# Editing a minibinder against a YruB-family glutaredoxin-like protein

The target is a bacterial glutaredoxin-like protein of the YruB family.

Target sequence: MEKVVVYSSDTCPYCVAAKDFLKENKVDFVEKNVTTDTEARNELIEKGYRGVPVIVVGDEEIVGFDKPRLESLLNL

Starting binder: SPELAMLFGPGDPRMARAILAVARSSLSRERKKRLLRRTAAYYLRLNGETEPISDRSRDRYVDNVLRVVDAMQ

Predicted starting complex, target first:
């Protein structure tokens, strides 16, 4: 079972694209929204990431909306 | 700026300021949308990504920006 977490912002175009892609493919995910959630924002900064989206699939962390890599990891 | 980071994530504050300036301007809603759609191009390549965002996702992004900025006032 794959856990999918998306660190996102409402005002980030690739965050919107990533969430739309996952919804279209019926992939459940947990959103950690850095616009509304201070803990999500601090967590992202603590990990050393400089932007959104960051998409976590199991143990793999994907910086940016890398569609081909998401398709491969999710067998889509 | 903490406010800009909250809205746009860690990144280039000049880009965030430009987006805010358009959203808060006296331009018509149609012209605001047109300009904001172009800002999506500035996010094209975070990790080797080269595909343009679909029109639907781009339109949703534009609506989100206008909604979020309106809520800040």
């Amino acid at each position: 079972m794959e856990k999918v977490v998306v660190y996102s912002s409402d005002t980030c175009p690739y965050c919107v694209a990533a969430k739309d892609f996952l919804k279209e493919n019926k992939v459940d995910f947990v959103e950690k929204n850095v616009t509304t959630d201070t803990e999500a924002r601090n967590e992202l900064i603590e990990k050393g990431y400089r932007g959104v989206p960051v998409i976590v699939v199991g143990d793999e962390e994907i910086v940016g909306f890398d569609k081909p890599r998401l398709e491969s990891l999710l067998n889509l | 700026s903490p406010e800009l980071a909250m809205l746009f994530g860690p990144g280039d504050p000049r880009m965030a300021r430009a987006i805010l300036a358009v959203a808060r301007s006296s331009l018509s809603r149609e012209r605001k949308k047109r300009l904001l759609r172009r800002t999506a191009a500035y996010y094209l390549r975070l990790n080797g990504e080269t595909e343009p965002i679909s029109d639907r996702s781009r339109d949703r992004y534009v609506d989100n920006v206008l909604r979020v900025v309106d809520a800040m006032q």

Every structure and every effect on binding here is computed, not measured.

## Mutant 1: Ala40→Trp, Asn47→Tyr, Asn64→Asp

In the binder's helix 3, Ala40 rests against target Pro13 and Asn47 grazes target Val63. In helix 4, Asn64 hydrogen-bonds to the backbone of target Asp10.

The modelled interaction gets much weaker than the starting design's, and the binder cannot be placed reliably. Tryptophan may overfill alanine's space, and the new aspartate may repel target Asp10.

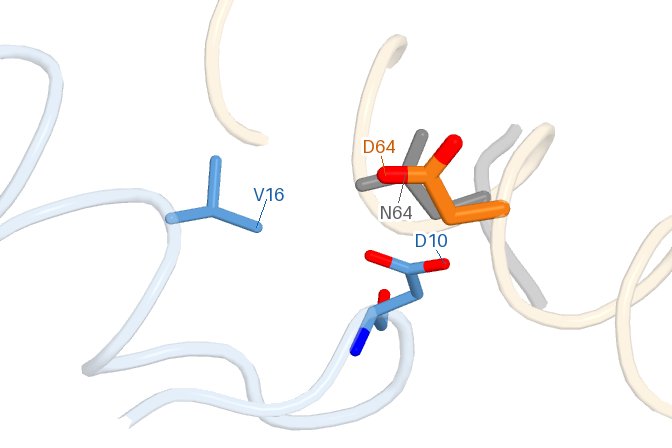
Asn64→Asp beside target Asp10 and Val16, with the old side chain gray, the new one orange and target residues blue. Dashes in these pictures mark polar contacts in a single prediction; only those that persist from model to model count as bonds in the text.

## Mutant 2: Leu7→Tyr, Leu44→Ala, Ile53→Lys

Binder Leu7, in helix 1, makes backbone hydrogen bonds to target Ser9, Thr11 and Thr35. Binder Leu44, in helix 3, brushes target Tyr14, while loop residue Ile53 covers target Pro13, Tyr14 and Ala17.

The predicted loss is large, leaving no dependable binding geometry. One plausible cost is putting lysine's charge on a largely nonpolar patch.

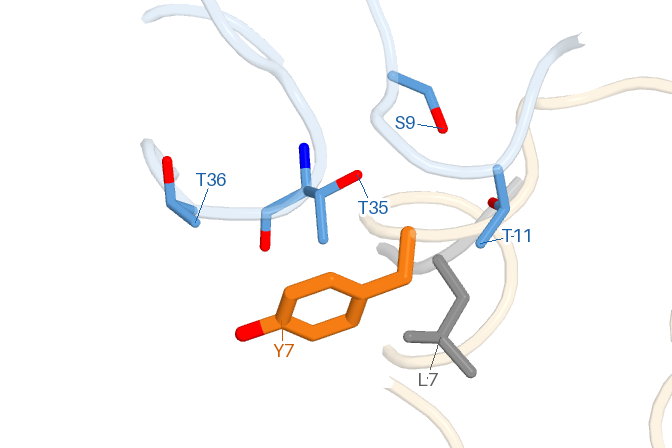
Leu7→Tyr, with the mutant laid onto the earlier pose, near target Ser9, Thr11, Thr35 and Thr36.

## Mutant 3: Phe8→His, Ile53→Glu, Arg56→Lys

Binder Phe8, in helix 1, lies against target Thr11, and Ile53 covers the patch around target Tyr14. Arg56, in helix 4, forms a salt bridge with target Glu24.

This mutant brings a large predicted loss, and its placement is uncertain. Both charged replacements for Ile53 accompany losses, suggesting a preference for nonpolar side chains, although neither is tested alone.

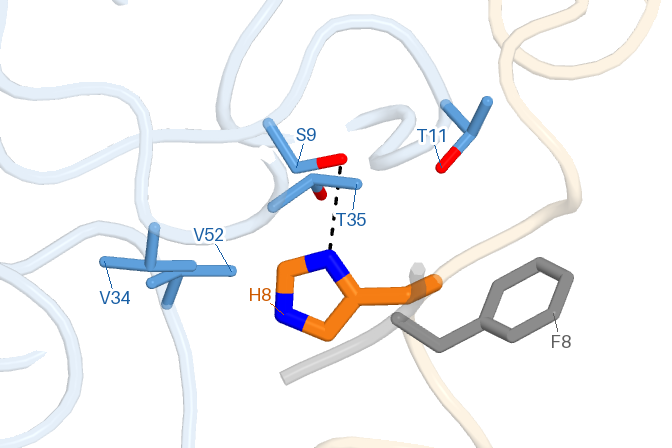
Phe8→His near target Ser9, Thr11, Val34, Thr35 and Val52.

## Mutant 4: Met6→Arg, Glu51→Met, Ile53→Leu

Binder Met6, in helix 1, contacts target Arg41. Loop residue Glu51 hydrogen-bonds through its backbone to target Tyr14, which binder Ile53 also touches.

The modelled interaction gets weaker. The replacements keep their predecessors' contacts and Met51 adds target Lys67, but binder Ser57 leaves target Ala17. Repulsion between the new arginine and target Arg41 could contribute.

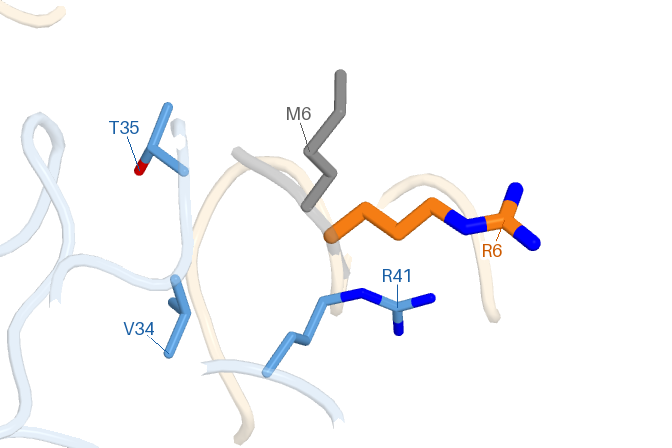
Met6→Arg near target Val34, Thr35 and Arg41.

## Mutant 5: Phe8→Tyr, Arg60→Ala, Arg67→Gln

Binder Phe8 touches target Thr11. In helix 4, Arg60 lies along target Val16 and forms a salt bridge with target Asp20, while Arg67 pairs with target Asp10.

A large predicted loss follows, so the starting design remains the running best. No trustworthy pose emerges, perhaps because the target's aspartates lose their positive partners.

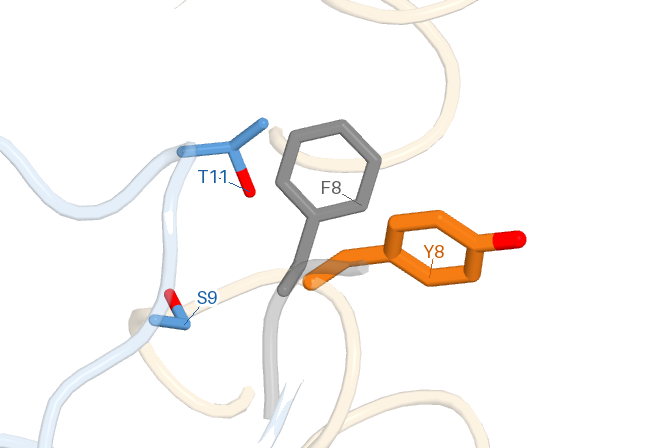
Phe8→Tyr beside target Ser9 and Thr11.

## Mutant 6: Tyr61→Trp

Binder Tyr61, in helix 4, sits against target Thr11, Cys12 and Pro13.

The modelled interaction gets stronger, and this mutant becomes the running best. Trp61 keeps those contacts, reaches target Val16 and hydrogen-bonds to the backbone of target Thr11. Binder Leu7 also gains a backbone-to-backbone hydrogen bond with target Cys12, although binder Tyr43, Glu49 and Ile53 give up some packing. The gain belongs to this lone edit, probably because the indole offers both a broader surface and a well-placed NH donor.

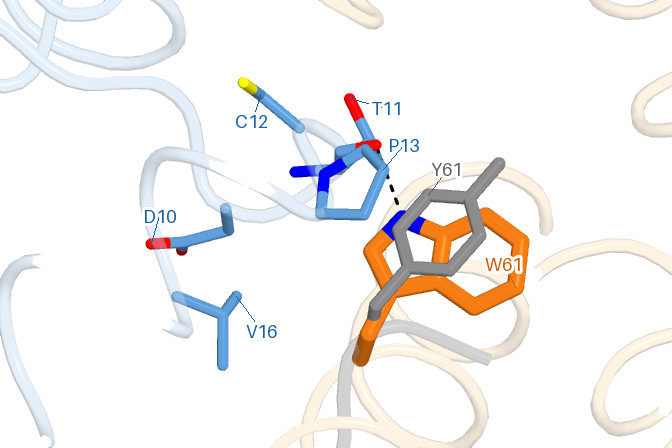
Tyr61→Trp among target Asp10, Thr11, Cys12, Pro13 and Val16.

## Mutant 7: Pro10→Ile, Leu46→Lys, Trp61→Tyr

Binder Pro10, in the loop after helix 1, grazes target Val52, and Leu46, in helix 3, has no lasting target contact. Trp61 bonds to the backbone of target Thr11.

The result is a predicted loss. Neither Ile10 nor Lys46 engages the target, and Tyr61 gives up that bond and target Val16. Binder Leu7 also loses its bond to target Cys12. Reversing the previous gain is the likeliest explanation.

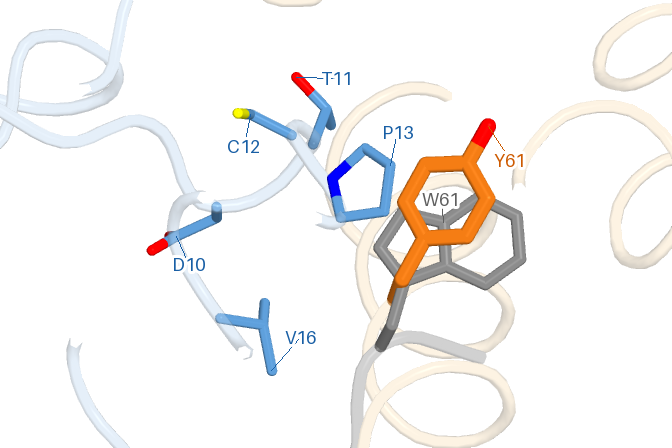
Trp61→Tyr beside target Thr11, Cys12, Pro13 and Val16.

## Mutant 8: Pro10→Ile, Leu44→Val, Trp61→Tyr

The same edits to binder Pro10, near target Val52, and Trp61, over target Thr11, now accompany a shortening of binder Leu44, which leans on target Tyr14.

Here the modelled interaction gets much weaker. Val44 only skims target Tyr14, and Tyr61 retains just its packing with target Thr11 and Pro13. Valine's shorter reach and poorer fit to helices may compound the cost of removing tryptophan.

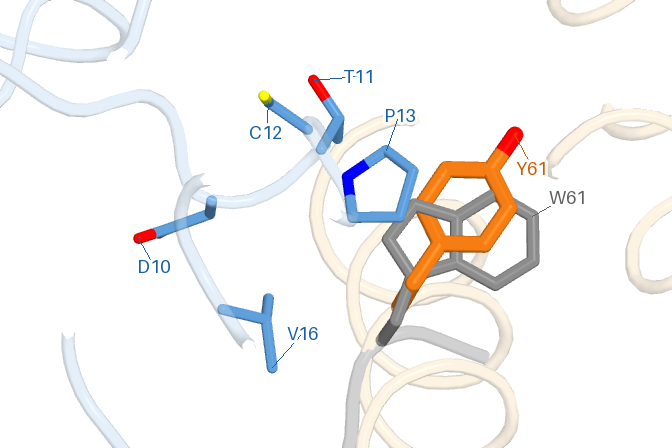
Trp61→Tyr with target Asp10 through Pro13, and Val16.

## Mutant 9: Leu7→Tyr, Phe8→Met, Asn47→Lys

The backbone of binder Leu7 bonds to target Ser9, Thr11 and Cys12. Binder Phe8 contacts target Thr11, and Asn47 brushes target Tyr14.

The edits give a predicted loss. The binder shifts, taking Met8 to target Arg41 and Leu44 and leaving Tyr7 and Lys47 without stable partners. The new packing apparently cannot replace the lost backbone bonds.

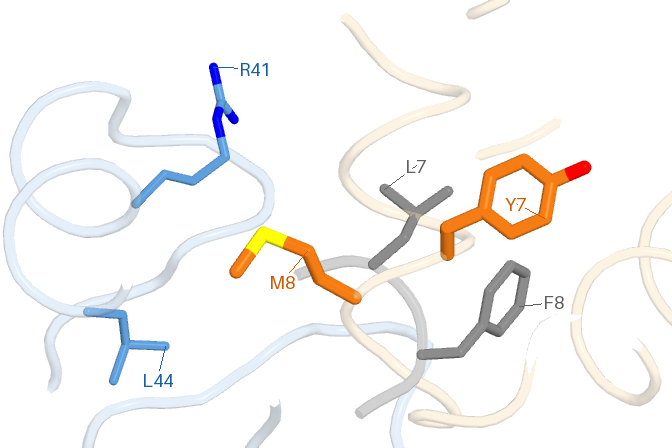
Phe8→Met and Leu7→Tyr, with the old binder laid onto the new pose, and target Arg41 and Leu44.

## Mutant 10: Pro10→Phe, Tyr43→Phe, Trp61→Phe

Binder Pro10 skims target Val52, and Tyr43, in helix 3, meets target Pro13. Trp61 donates a hydrogen bond to target Thr11.

The modelled interaction gets far weaker. Phe10 makes only glancing contacts, Phe43 disengages, and Phe61 loses the hydrogen bond and target Val16. Phenylalanine's smaller ring and lack of a donor at position 61 probably explain part of the loss.

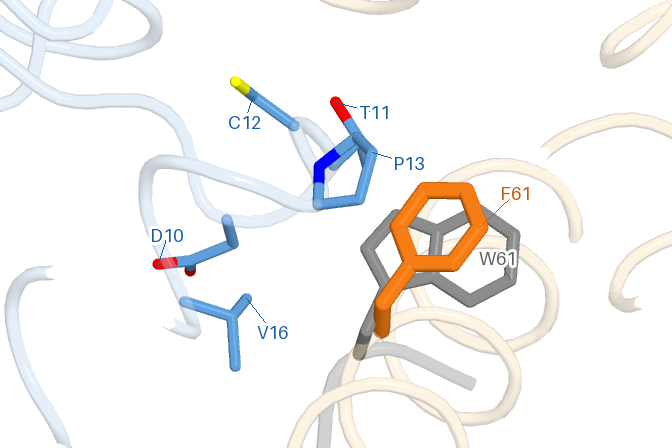
Trp61→Phe near target Thr11, Cys12, Pro13 and Val16.

## Mutant 11: Leu7→Ala, Leu36→Ile, Glu49→Arg

Binder Leu7 holds target Ser9, Thr11 and Cys12 through its backbone. Leu36, in helix 3, has no regular target partner, and loop residue Glu49 touches target Tyr14.

A predicted gain carries all three edits into the running best. Ala7 keeps the backbone bonds, which evidently do not need leucine's side chain, while Ile36 and Arg49 make no lasting contact. Binder Pro10 and Pro52 now meet target Tyr14, and Ile53 regains target Pro13, as binder Tyr43 and Leu44 lose contacts. The binder may settle more comfortably, but no single edit can take the credit.

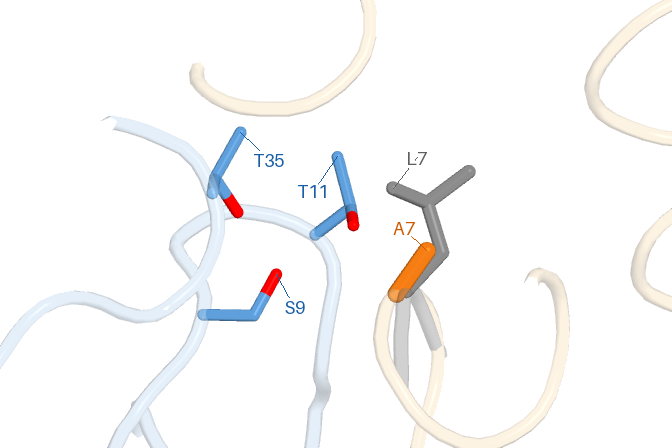
Leu7→Ala beside target Ser9, Thr11 and Thr35.

## Mutant 12: Leu46→Lys

Binder Leu46 makes no consistent contact with the target.

The modelled interaction is essentially unchanged, and the edit is not kept. Lys46 also stays off the interface, though the binder's loop contacts with target Tyr14 rearrange. This suggests that the other edits caused the loss in mutant 7.

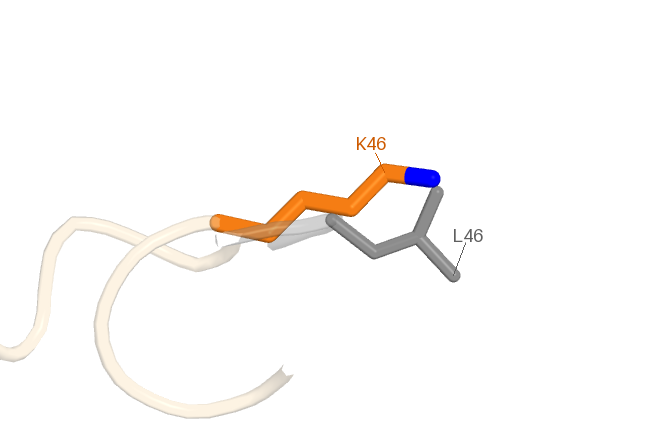
Leu46→Lys, with no target residue close enough to draw.

## Mutant 13: Phe8→Ser, Gly9→Tyr, Arg49→Leu

Binder Phe8 rests on target Thr11, and Gly9, ending helix 1, grazes target Cys12 and Val52. Arg49 has no stable target partner.

The predicted loss is large. In a shifted pose, Tyr9 bonds to the backbone of target Arg50, Gly51 and Val52, Ser8 meets target Cys12, and Leu49 meets target Tyr14. However, binder Ala7 loses its bonds to target Ser9 and Thr11. The new contacts seem to come at the expense of a more valuable anchor.

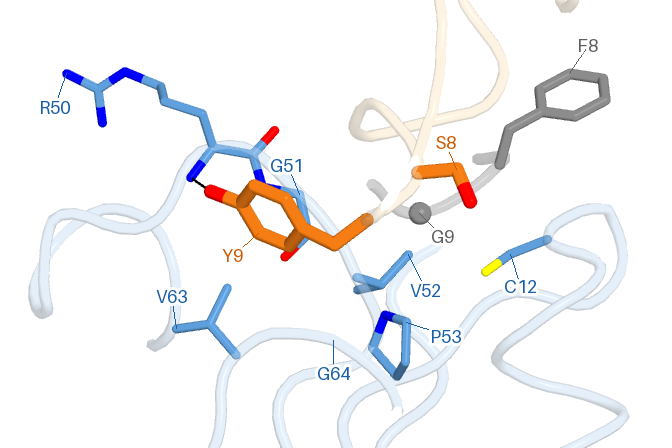
Gly9→Tyr and Phe8→Ser, with the old binder laid onto the new pose, near target Cys12, Arg50, Gly51, Val52 and Val63.

## Mutant 14: Arg17→Ile

Binder Arg17, in helix 2, has no persistent target contact.

There is no appreciable predicted gain or loss, so the running best keeps arginine. Ile17 does not engage the target either, which probably explains why such different chemistry matters so little.

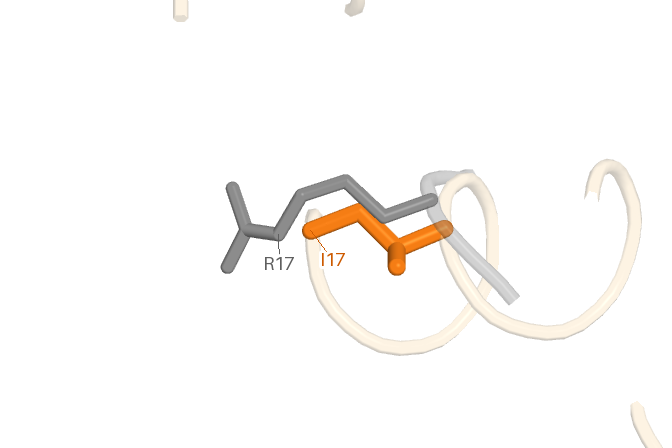
Arg17→Ile, with no target residue near enough to show.

## Mutant 15: Glu3→Leu, Met6→Leu, Pro10→Gly

In the binder's helix 1, Glu3 brushes target Arg41, and Met6 contacts target Val34 and Leu44. Binder Pro10 lies against target Tyr14.

The modelled interaction gets stronger, and all three edits join the running best. Leu3 sits against target Thr35 and Arg41, while Leu6 fits among target Val34, Arg41, Gly51 and Val52. Gly10 forms a backbone-to-backbone hydrogen bond with target Val52. Glycine has the flexibility and backbone NH that proline lacks, which may permit this bond, though the leucines' packing could matter as much.

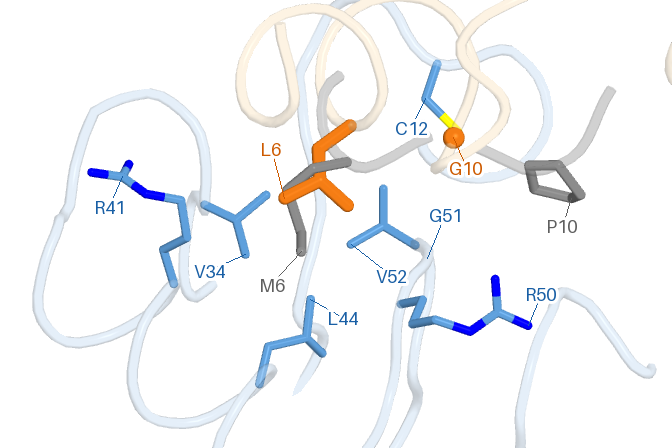
Met6→Leu and Pro10→Gly near target Val34, Arg41, Leu44, Gly51 and Val52.

## Mutant 16: Leu6→Phe, Ala7→Tyr, Glu51→Ala

Binder Leu6 lies between target Val34 and Val52, and Ala7 bonds to target Ser9, Thr11 and Cys12. Glu51 touches target Tyr14, Phe65 and Lys67.

Together the edits cause a large predicted loss. Phe6 reaches target Ile45 and Tyr7 bonds to target Arg41, but the backbone bonds to target Cys12 and Val52 disappear. Ala51 retains only target Tyr14. The bulky rings may hold the backbones apart, and removing the negative charge beside target Lys67 may add to the cost.

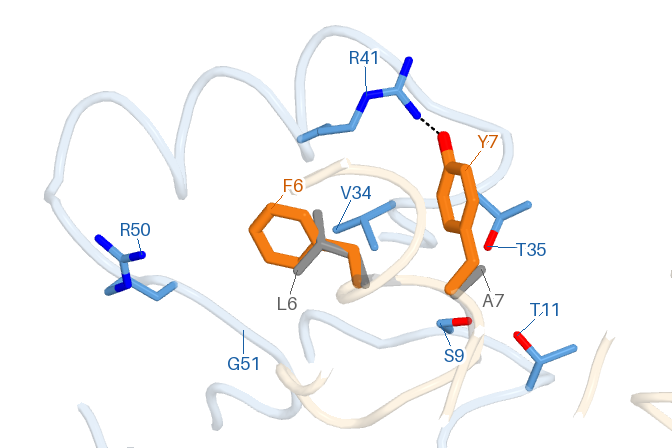
Leu6→Phe and Ala7→Tyr among target Ser9, Thr11, Val34, Thr35, Arg41, Arg50 and Gly51.

## Mutant 17: Trp61→Leu

Binder Trp61 covers target Thr11, Cys12, Pro13 and Val16, and bonds to the Thr11 backbone.

With this edit alone, the modelled interaction gets much weaker. Leu61 keeps most of the packing but loses target Cys12 and the hydrogen bond, and binder Leu6 slips off target Val52. Hydrophobicity alone appears insufficient at this position.

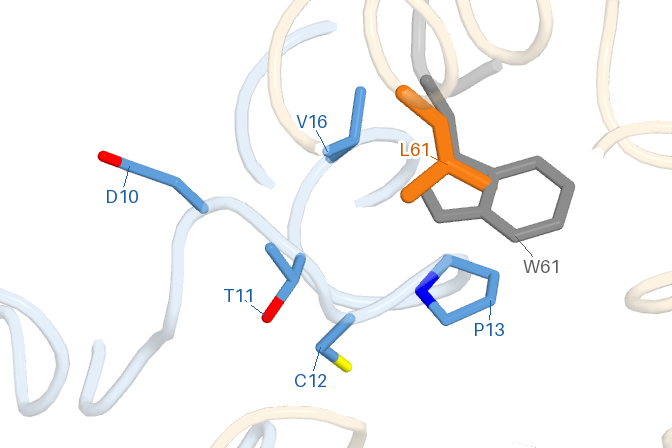
Trp61→Leu beside target Thr11, Cys12, Pro13 and Val16.

## Mutant 18: Ala7→Leu, Glu51→Gly, Trp61→Tyr

Binder Ala7 and Trp61 both hydrogen-bond to the target loop around Thr11, while Glu51 contacts target Tyr14, Phe65 and Lys67.

The outcome is a predicted loss, and the running best stands. Leu7 adds target Val34 and Thr35 but loses the bond to target Cys12. Gly51 keeps only its backbone bond to target Tyr14. Tyr61 preserves tryptophan's packing partners without its hydrogen bond, hinting again that this bond matters.

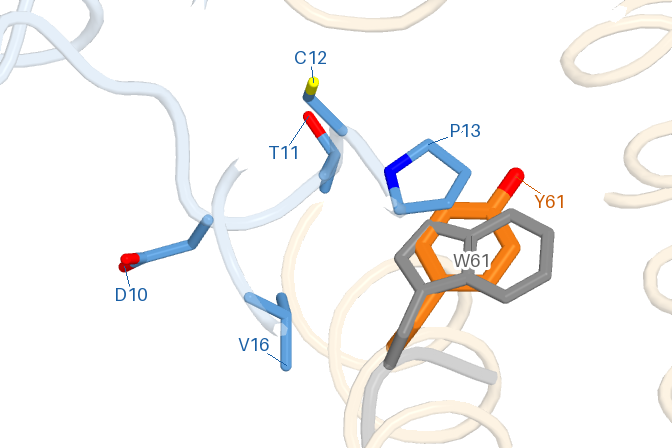
Trp61→Tyr among target Asp10, Thr11, Cys12, Pro13 and Val16.

## The final design and what this target wants

Mutant 15 is the overall best, with a much stronger modelled interaction than the start and a confidently predicted interface. It carries Glu3→Leu, Met6→Leu, Leu7→Ala, Pro10→Gly, Leu36→Ile, Glu49→Arg and Tyr61→Trp.

Final binder: SPLLALAFGGGDPRMARAILAVARSSLSRERKKRLIRRTAAYYLRLNGRTEPISDRSRDRWVDNVLRVVDAMQ

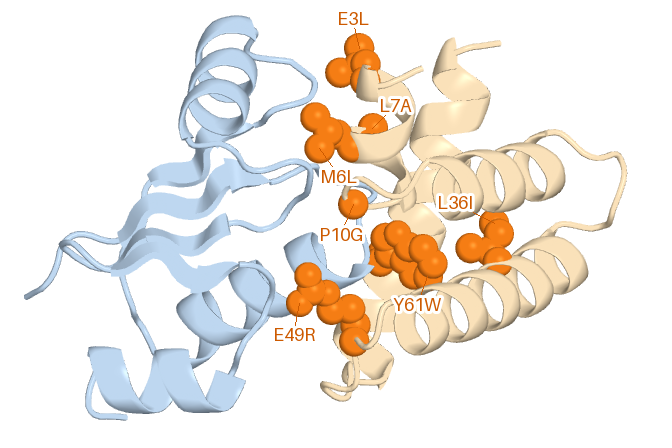
The final complex, with the target pale blue, the binder pale orange and side chains that differ from the start as orange spheres.

The predictions most clearly favor tryptophan at binder position 61, covering target Thr11, Cys12, Pro13 and Val16 while donating a hydrogen bond to the target's backbone. Single edits place it above both tyrosine and leucine.

The other preferences come from combined edits and are less certain. The predictions favor leucines at binder positions 3 and 6, near target Arg41, and small residues at 7 and 10, whose backbones pair with target Cys12 and Val52. They also favor keeping binder Phe8 against target Thr11, and binder Leu44, Glu51 and Ile53 around target Tyr14. On helix 4, they support retaining Arg60 opposite target Asp20 and Asn64 beside target Asp10.

The predictions disfavor aromatic rings at binder positions 6, 7 and 9, charge at 53, and new contacts that displace the existing backbone hydrogen bonds. Binder positions 17 and 46 tolerate the edits tried, but offer no predicted gain.